# Mutating a minibinder against a Rhodobacterales JAB domain protein

The surface this binder covered ran across helices, strands and loops of a JAB domain-containing protein from Rhodobacterales. It mixed exposed hydrophobic side chains with several arginines and acidic residues.

Target sequence: MIIRYSIGKSGQVLVLEQNVVDHFANWRQSDPKMPESGGQLFGVVEGQCVKLMRATGPRVSDRRGRFFFIADRFAERREISALHMSGLHYLGDWHTHPQAVPAPSGTDISSMADLFVRSKHDLNAFLMVIVGTAGFPKGLHVSLHEANAWSALNVERET

Starting binder, 86 residues: DDDDRDDRDYEYYLWIEGEEPELMPNLSLREVLRRARRIARRRRIRLLVVVRRRGSRRAQYYYISRNGNVSREPYGYSEEDEEEEQ

This is the structural model for those sequences.
């Protein structure tokens, strides 16, 4: 299944490709005793379309618990470099919540803002995807994050 | 005093590339960073200092180069350390 989100009112669209949707489904935190999962999001920007084409993580080296996900930042840097050589650009992060319909925490928001400010990039915002336990798209939270602002994206209507 | 941080509210980890993170209890952030820089220089290795407020879902990172330089820049294919690039 491919899922589409509207980006603001500009006519831009975010497209979650099937392998990315499958990756999120595979890592759902279906049991609240399971550790959180997370990773990075990669894709391309082609005119009015942002295509999310790869999701990475979790990695064996990540530190994960029921209420936290602390990425191996060296592994993440290596992924960014490797995928850049393949023409895919870092677009943001994803992680899981054990709730059916997820919502960002204050910590999620502040961490994404900090990442955006401290990183070297040419993007206007970073994506955050939170994967809940309900079926998609209801079980996904998708938002864009800048230094001092963030906004949730709305699913485009399907056929 | 320049440091208003209450270190009892935080977990600090030393994370050597390719190894398991090690909790650094009963130290200030400054002390953990000083130790991390010394280890990096002595062993010629990269490592992270991970700063997590207790109960937080996320952490902050300090990146320690092989020559002991400290960076907060997390994202991108960053340039190698000065020593590493030579």
């Amino acid at each position: 299944m491919i899922i589409r989100y509207s980006i603001g009112k500009s006519g831009q669209v975010l497209v979650l490709e099937q392998n990315v949707v499958d990756h999120f489904a595979n890592w759902r935190q279906s049991d609240p005793k399971m550790p959180e999962s997370g990773g990075q999001l990669f894709g391309v920007v082609e005119g009015q379309c942002v295509k999310l084409m790869r999701a990475t993580g979790p990695r064996v080296s990540d530190r994960r618990g029921r209420f936290f996900f602390i990425a191996d930042r060296f592994a993440e840097r290596r992924e960014i470099s490797a995928l850049h050589m393949s023409g895919l650009h870092y677009l943001g992060d994803w992680h899981t919540h054990p709730q059916a319909v997820p919502a960002p925490s204050g910590t999620d928001i502040s961490s994404m803002a900090d990442l955006f400010v401290r990183s070297k990039h040419d993007l206007n915002a970073f994506l955050m995807v939170i994967v809940g336990t309900a079926g998609f798209p209801k079980g996904l939270h998708v938002s864009l994050h800048e230094a001092n602002a963030w906004s949730a994206l709305n699913v485009e209507r399907e056929t | 005093d320049d440091d208003d941080r209450d270190d009892r509210d935080y977990e600090y980890y030393l994370w050597i590339e390719g190894e398991e993170p090690e909790l650094m209890p009963n130290l200030s952030l400054r002390e953990v960073l000083r130790r991390a820089r010394r280890i990096a220089r002595r062993r010629r290795i990269r490592l992270l200092v991970v700063v997590r407020r207790r109960g937080s879902r996320r952490a902050q990172y300090y990146y320690i180069s092989r020559n002991g330089n400290v960076s907060r820049e997390p994202y991108g294919y960053s340039e190698e350390d000065e020593e590493e690039e030579q």

Every structure and binding outcome here came from computation, not experiment. In each round a script mutated the best design so far, the incumbent, and the variant was compared with it. Residues belong to the binder unless marked as the target's.

## Round 1: asparagine in place of Arg57, aspartate in place of Gly76

Computed binding went down sharply, and the variant could not be placed reliably on the target. Both mutations lay in loops. Arg57 had formed a salt bridge with target Glu36, rested against target Phe67 and paired its backbone with target Phe69. Short, neutral asparagine cannot make that salt bridge. Gly76 had only grazed the target, but replacing it may have restricted its loop.

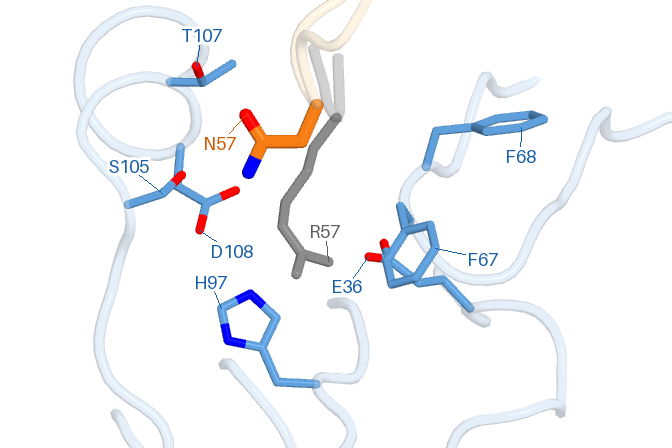
Asparagine in place of Arg57, overlaid on the earlier pose near target Glu36 and Phe67, with the old side chain gray, the new one orange and target residues blue. Throughout, dashed lines are the polar contacts of just the one model drawn; the text goes by what most predictions agree on, which may be fewer bonds.

## Round 2: glutamine in place of Trp15, phenylalanine in place of Tyr63

This variant was predicted to bind worse. Trp15, on the first strand, had lain against target Arg63, Ala71 and Asp72, whereas the smaller glutamine hardly reached the surface. On the third strand, Phe63 added contact with target Phe74 but lacked tyrosine's hydrogen bond to target Arg73. Backbone hydrogen bonds from Glu73 and Pro74 to target Arg77 also disappeared.

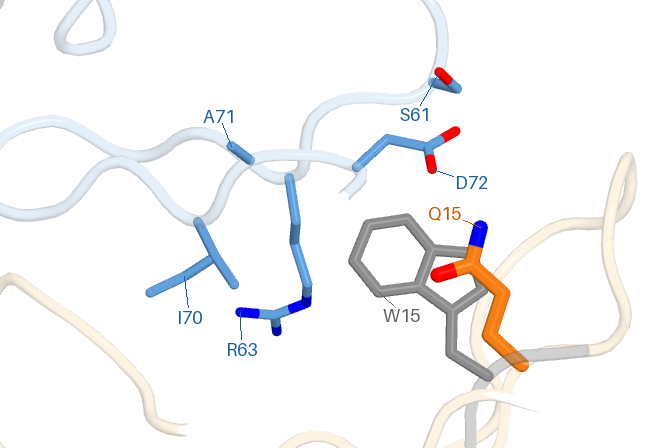
Glutamine in place of Trp15, beside target Arg63, Ala71 and Asp72.

## Round 3: methionine in place of Glu17, aspartate in place of Pro21

Predicted binding was far weaker, with no dependable pose. Of these loop residues, Glu17 had touched target Phe74 and formed a salt bridge with target Arg78, while Pro21 had leaned on target Arg63. Losing either the charge pair or proline's rigidity could have been responsible.

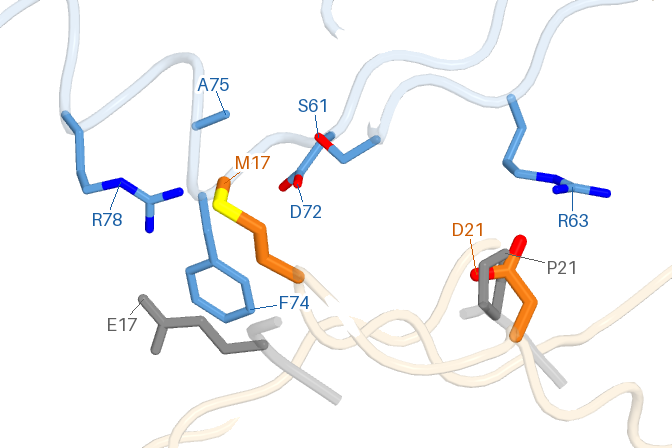
Methionine in place of Glu17 and aspartate in place of Pro21, overlaid on the earlier pose near target Arg63, Phe74 and Arg78.

## Round 4: aspartate in place of Glu20, glutamine in place of Ser78

Computed binding hardly moved, so the incumbent stayed. Neither loop position had held a steady contact before. Asp20 gained a salt bridge with target Arg63 and Gln78 met target Arg77, while Arg52 slipped off target Ile70. Exposed contacts often add little, because they compete with water.

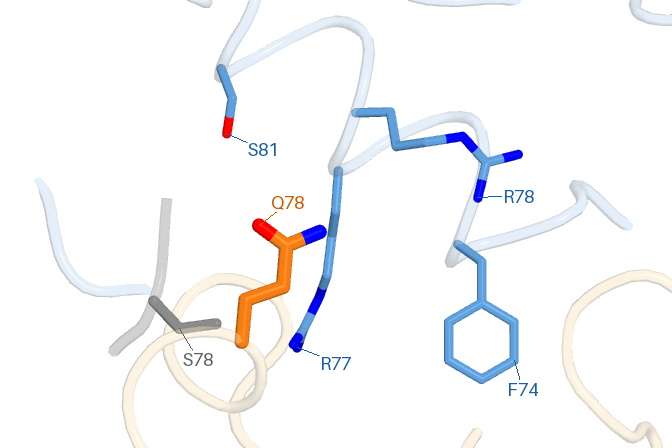
Glutamine in place of Ser78 near target Arg77, with the old binder overlaid on the new pose.

## Round 5: isoleucine in place of Tyr63, proline in place of Arg72

The pair was predicted to bind much worse. Short, branched Ile63 kept contact with target Arg77 but no longer reached target Arg73. Pro72 gave up the old arginine's contact with target Arg118, and the neighboring backbone hydrogen bonds to target Arg77 vanished, possibly because proline reshaped the loop. New contacts elsewhere did not compensate.

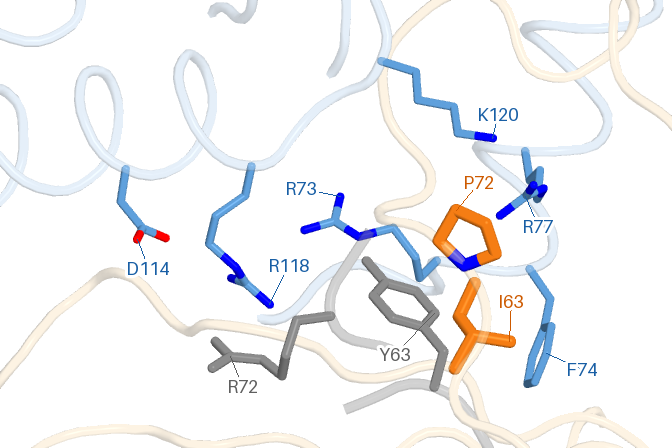
Isoleucine in place of Tyr63 and proline in place of Arg72, with target Arg73, Arg77 and Arg118.

## Round 6: methionine in place of Leu47, tryptophan in place of Tyr61

Computed binding dropped steeply, leaving no trustworthy model of the complex. Leu47, on the second strand, had merely brushed target Phe74. Tyr61, on the third, had fitted against target Ile70 and Arg73 and hydrogen-bonded to the backbone of target Ala71. Tryptophan's bulkier ring probably could not reproduce that geometry, though Met47 may have contributed.

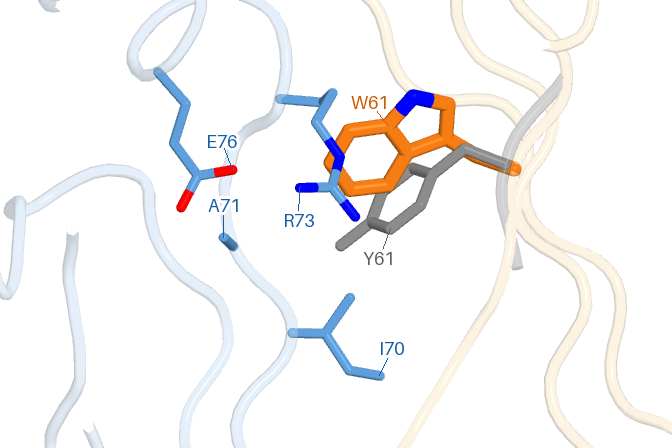
Tryptophan in place of Tyr61, overlaid on the earlier pose among target Ile70, Ala71 and Arg73.

## Round 7: glutamine in place of Leu48, phenylalanine in place of Tyr63

Predicted binding was stronger, and this variant became the incumbent. Leu48, on the second strand, had simply rested against target Arg73 and Phe74. Glutamine kept the contact with that ring and added hydrogen bonds to target Asp72 and the backbone of target Arg73. Phe63 lay against target Arg73, Phe74 and Arg77, as in round 2. An amide plausibly suited this partly polar spot better than leucine, but neither mutation was tested alone.

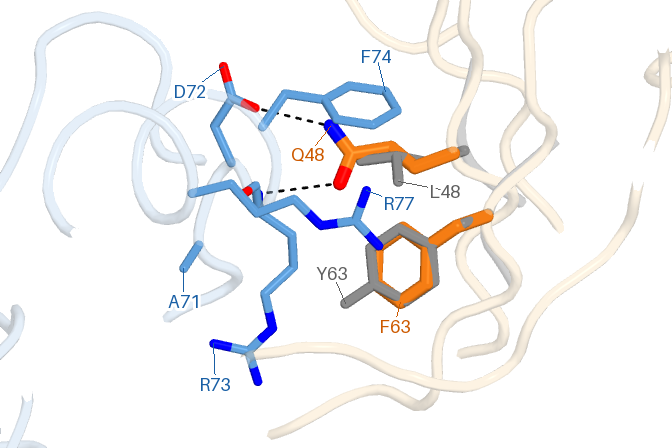
Glutamine in place of Leu48 and phenylalanine in place of Tyr63, with target Asp72, Arg73, Phe74 and Arg77.

## Round 8: methionine in place of Arg52, glutamate in place of Tyr61

Against the new incumbent, computed binding went down a long way, and no convincing pose emerged. Arg52, on the second strand, had lain against target Phe68. Glutamate at 61 offered a charge complementary to target Arg73, but had neither the ring that had rested on it nor the hydroxyl to donate a hydrogen bond to target Ala71.

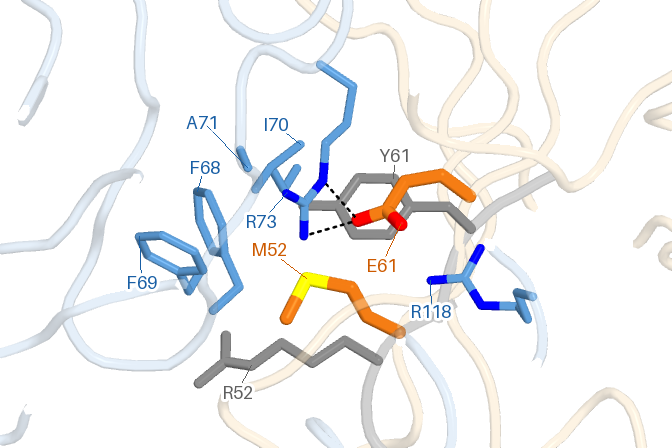
Glutamate in place of Tyr61 and methionine in place of Arg52, near target Phe68, Ala71 and Arg73.

## Round 9: lysine in place of Arg58, phenylalanine in place of Tyr61

These conservative mutations were predicted to bind far worse, and the pose was again unreliable. In the incumbent, loop residue Arg58 formed salt bridges with target Glu36 and Asp108 and hydrogen-bonded to target His95. Lysine keeps the charge but lacks the broad guanidinium group that can span such partners. Phe61 removed tyrosine's hydroxyl, so either loss could have mattered.

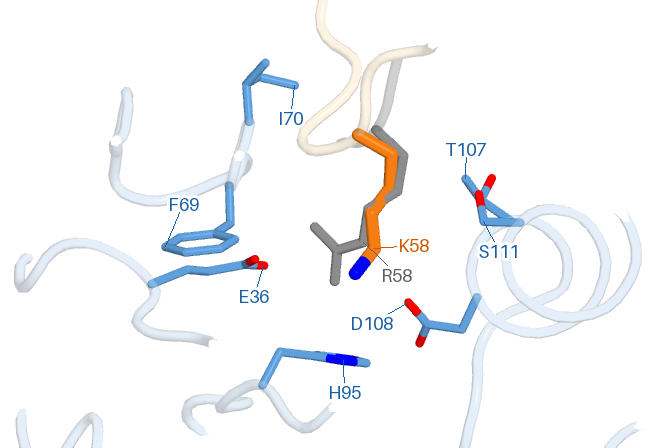
Lysine in place of Arg58, overlaid on the earlier pose near target Glu36, His95 and Asp108.

## Round 10: aspartate in place of Gln48, tyrosine in place of Arg58

Predicted binding weakened greatly. Asp48 still touched target Phe74 but lost glutamine's hydrogen bonds, and put a negative charge near target Asp72. Tyr58 hydrogen-bonded to target His95 and Asp108, yet could not replace the salt bridges. Both mutations seemed to fit this acidic environment less well.

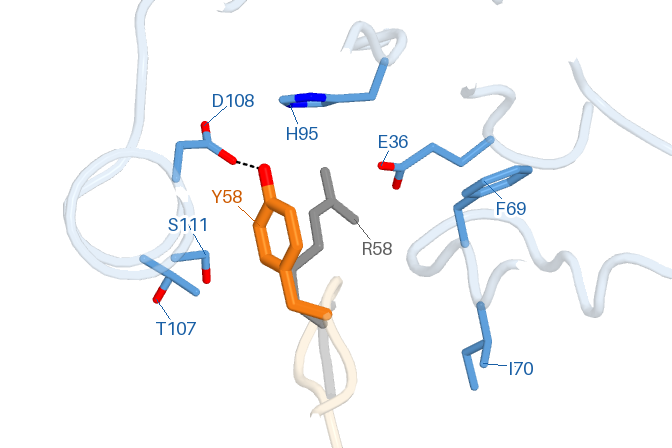
Tyrosine in place of Arg58, with target Glu36, His95 and Asp108.

## Round 11: aspartate in place of Pro21, arginine in place of Glu73

Computed binding fell heavily, with no credible placement on the target. Glu73, in a loop, had touched target Lys120 and hydrogen-bonded through its backbone to target Arg77. Arginine reversed the charge beside these basic residues. However, Asp21 had also featured in the steep fall of round 3, making the loss of Pro21 a suspect.

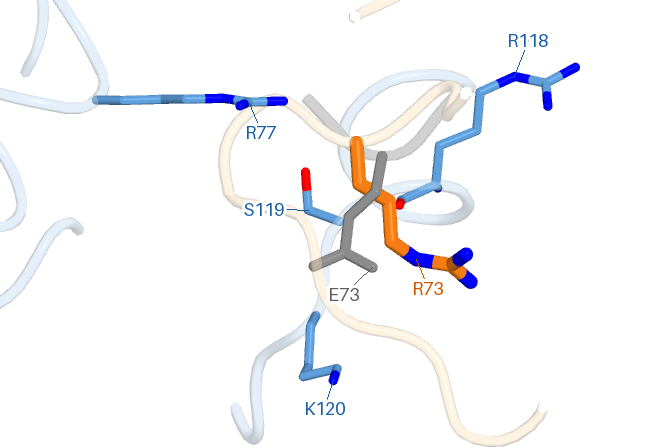
Arginine in place of Glu73, overlaid on the earlier pose near target Arg77 and Lys120.

## Round 12: proline in place of Ile16, alanine in place of Ser56

This design was predicted to bind better and took over as incumbent. Position 16, on the first strand, had no steady target contact before or after. In its loop, Ala56 only skimmed target Phe67 and Phe68, as serine had, and no longer brushed target Thr107. Tyr75 even lost hydrogen bonds to target Arg73 and Glu76. The contacts did not explain the gain.

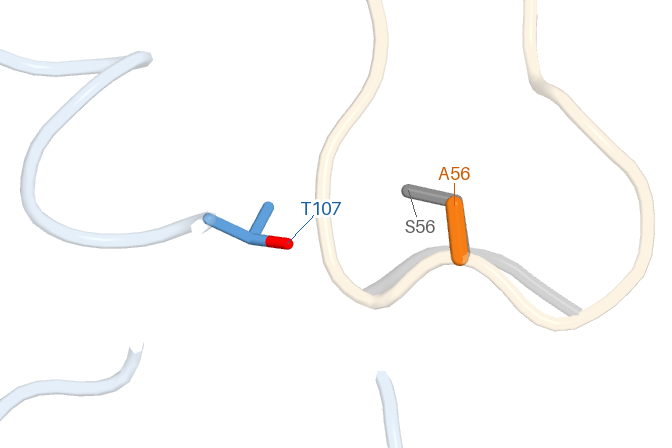
Alanine in place of Ser56, near target Thr107.

## Round 13: glutamate in place of Arg58, leucine in place of Tyr75

Predicted binding was much weaker, and the binder shifted on the target. Glu58 made no lasting contact, presumably repelled by target Glu36 and Asp108. Nor did Leu75, whereas the loop's tyrosine had covered target Ile80, Tyr90 and Leu115 and hydrogen-bonded to target Tyr90. Arg57 also lost its hold on target Phe67 and Phe69.

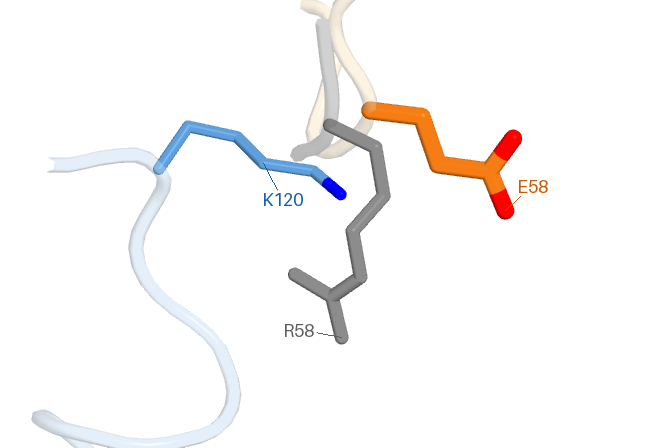
Glutamate in place of Arg58, with the old binder overlaid on the new pose and target Lys120 drawn.

## Round 14: glutamine in place of Arg72, leucine in place of Ser78

Computed binding stayed about level, and the incumbent was kept. Gln72 preserved the contact with target Arg118 and exchanged a like-charge pairing for a hydrogen bond. Leu78, like serine, found no steady partner. The apparently tidier electrostatics brought no clear benefit.

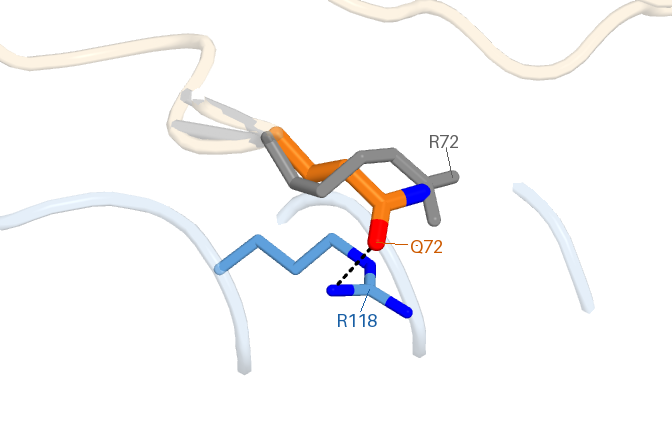
Glutamine in place of Arg72, beside target Arg118.

## Round 15: methionine in place of Phe63, lysine in place of Glu73

Computed binding went up, and both mutations were carried forward. Flexible Met63 covered target Arg73, Phe74 and Arg77 just as the ring had. Lys73 retained the backbone hydrogen bond to target Arg77, suggesting that positive charge alone had not caused round 11's fall. Pro74 and Tyr75 now settled against target Arg73, and Tyr75 regained its hydrogen bond to target Glu76. That closer fit may explain the gain, though neither mutation could be credited separately.

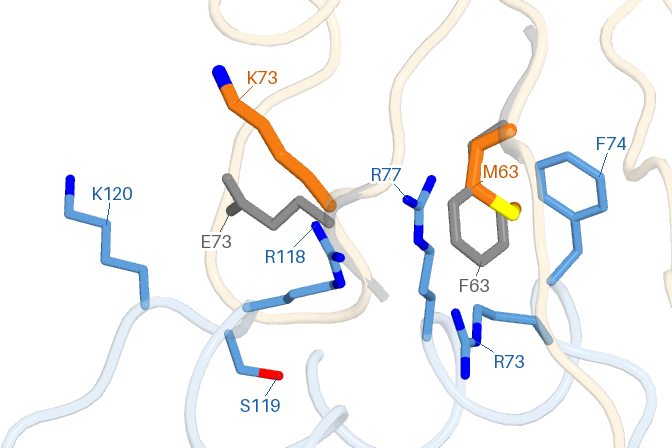
Methionine in place of Phe63 and lysine in place of Glu73, with target Arg73, Phe74 and Arg77.

## What the predictions favored

The round 15 design was the best overall, with a confidently modelled interface and far stronger predicted binding than the start. It carried Pro16, Gln48, Ala56, Met63 and Lys73.

Final binder: DDDDRDDRDYEYYLWPEGEEPELMPNLSLREVLRRARRIARRRRIRLQVVVRRRGARRAQYYMISRNGNVSRKPYGYSEEDEEEEQ

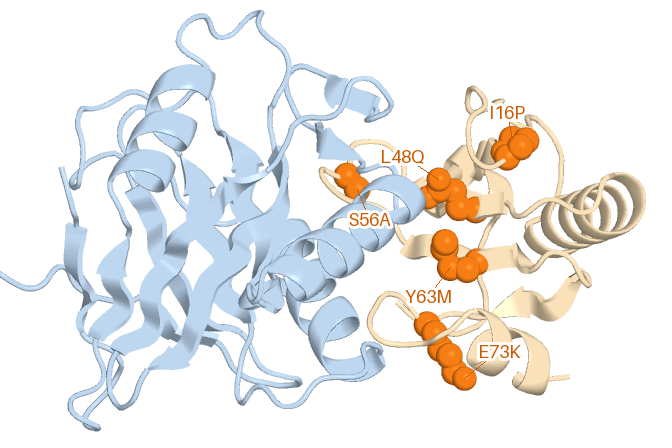
The whole final complex, with the target pale blue, the binder pale orange and side chains that differ from the start as orange spheres.

Since mutations came in pairs, each preference is an inference. The predictions favored arginines at 57 and 58 facing target Glu36 and Asp108, and Tyr61 with its ring on target Arg73 and its hydroxyl at target Ala71. Around target Phe74, they favored a hydrogen-bonding amide at 48, a far-reaching hydrophobic side chain such as methionine at 63, and Glu17 paired with target Arg78. Trp15 and Pro21 covered target Arg63, while the aromatic Tyr75 covered the patch of target Ile80, Tyr90 and Leu115.

Computed binding suffered in variants that replaced these anchors, even conservatively at 58 and 61. Other choices to avoid were acids at 21, 48 or 58, isoleucine at 63 and proline at 72, while extra contacts from 20 and 78 offered no clear predicted gain.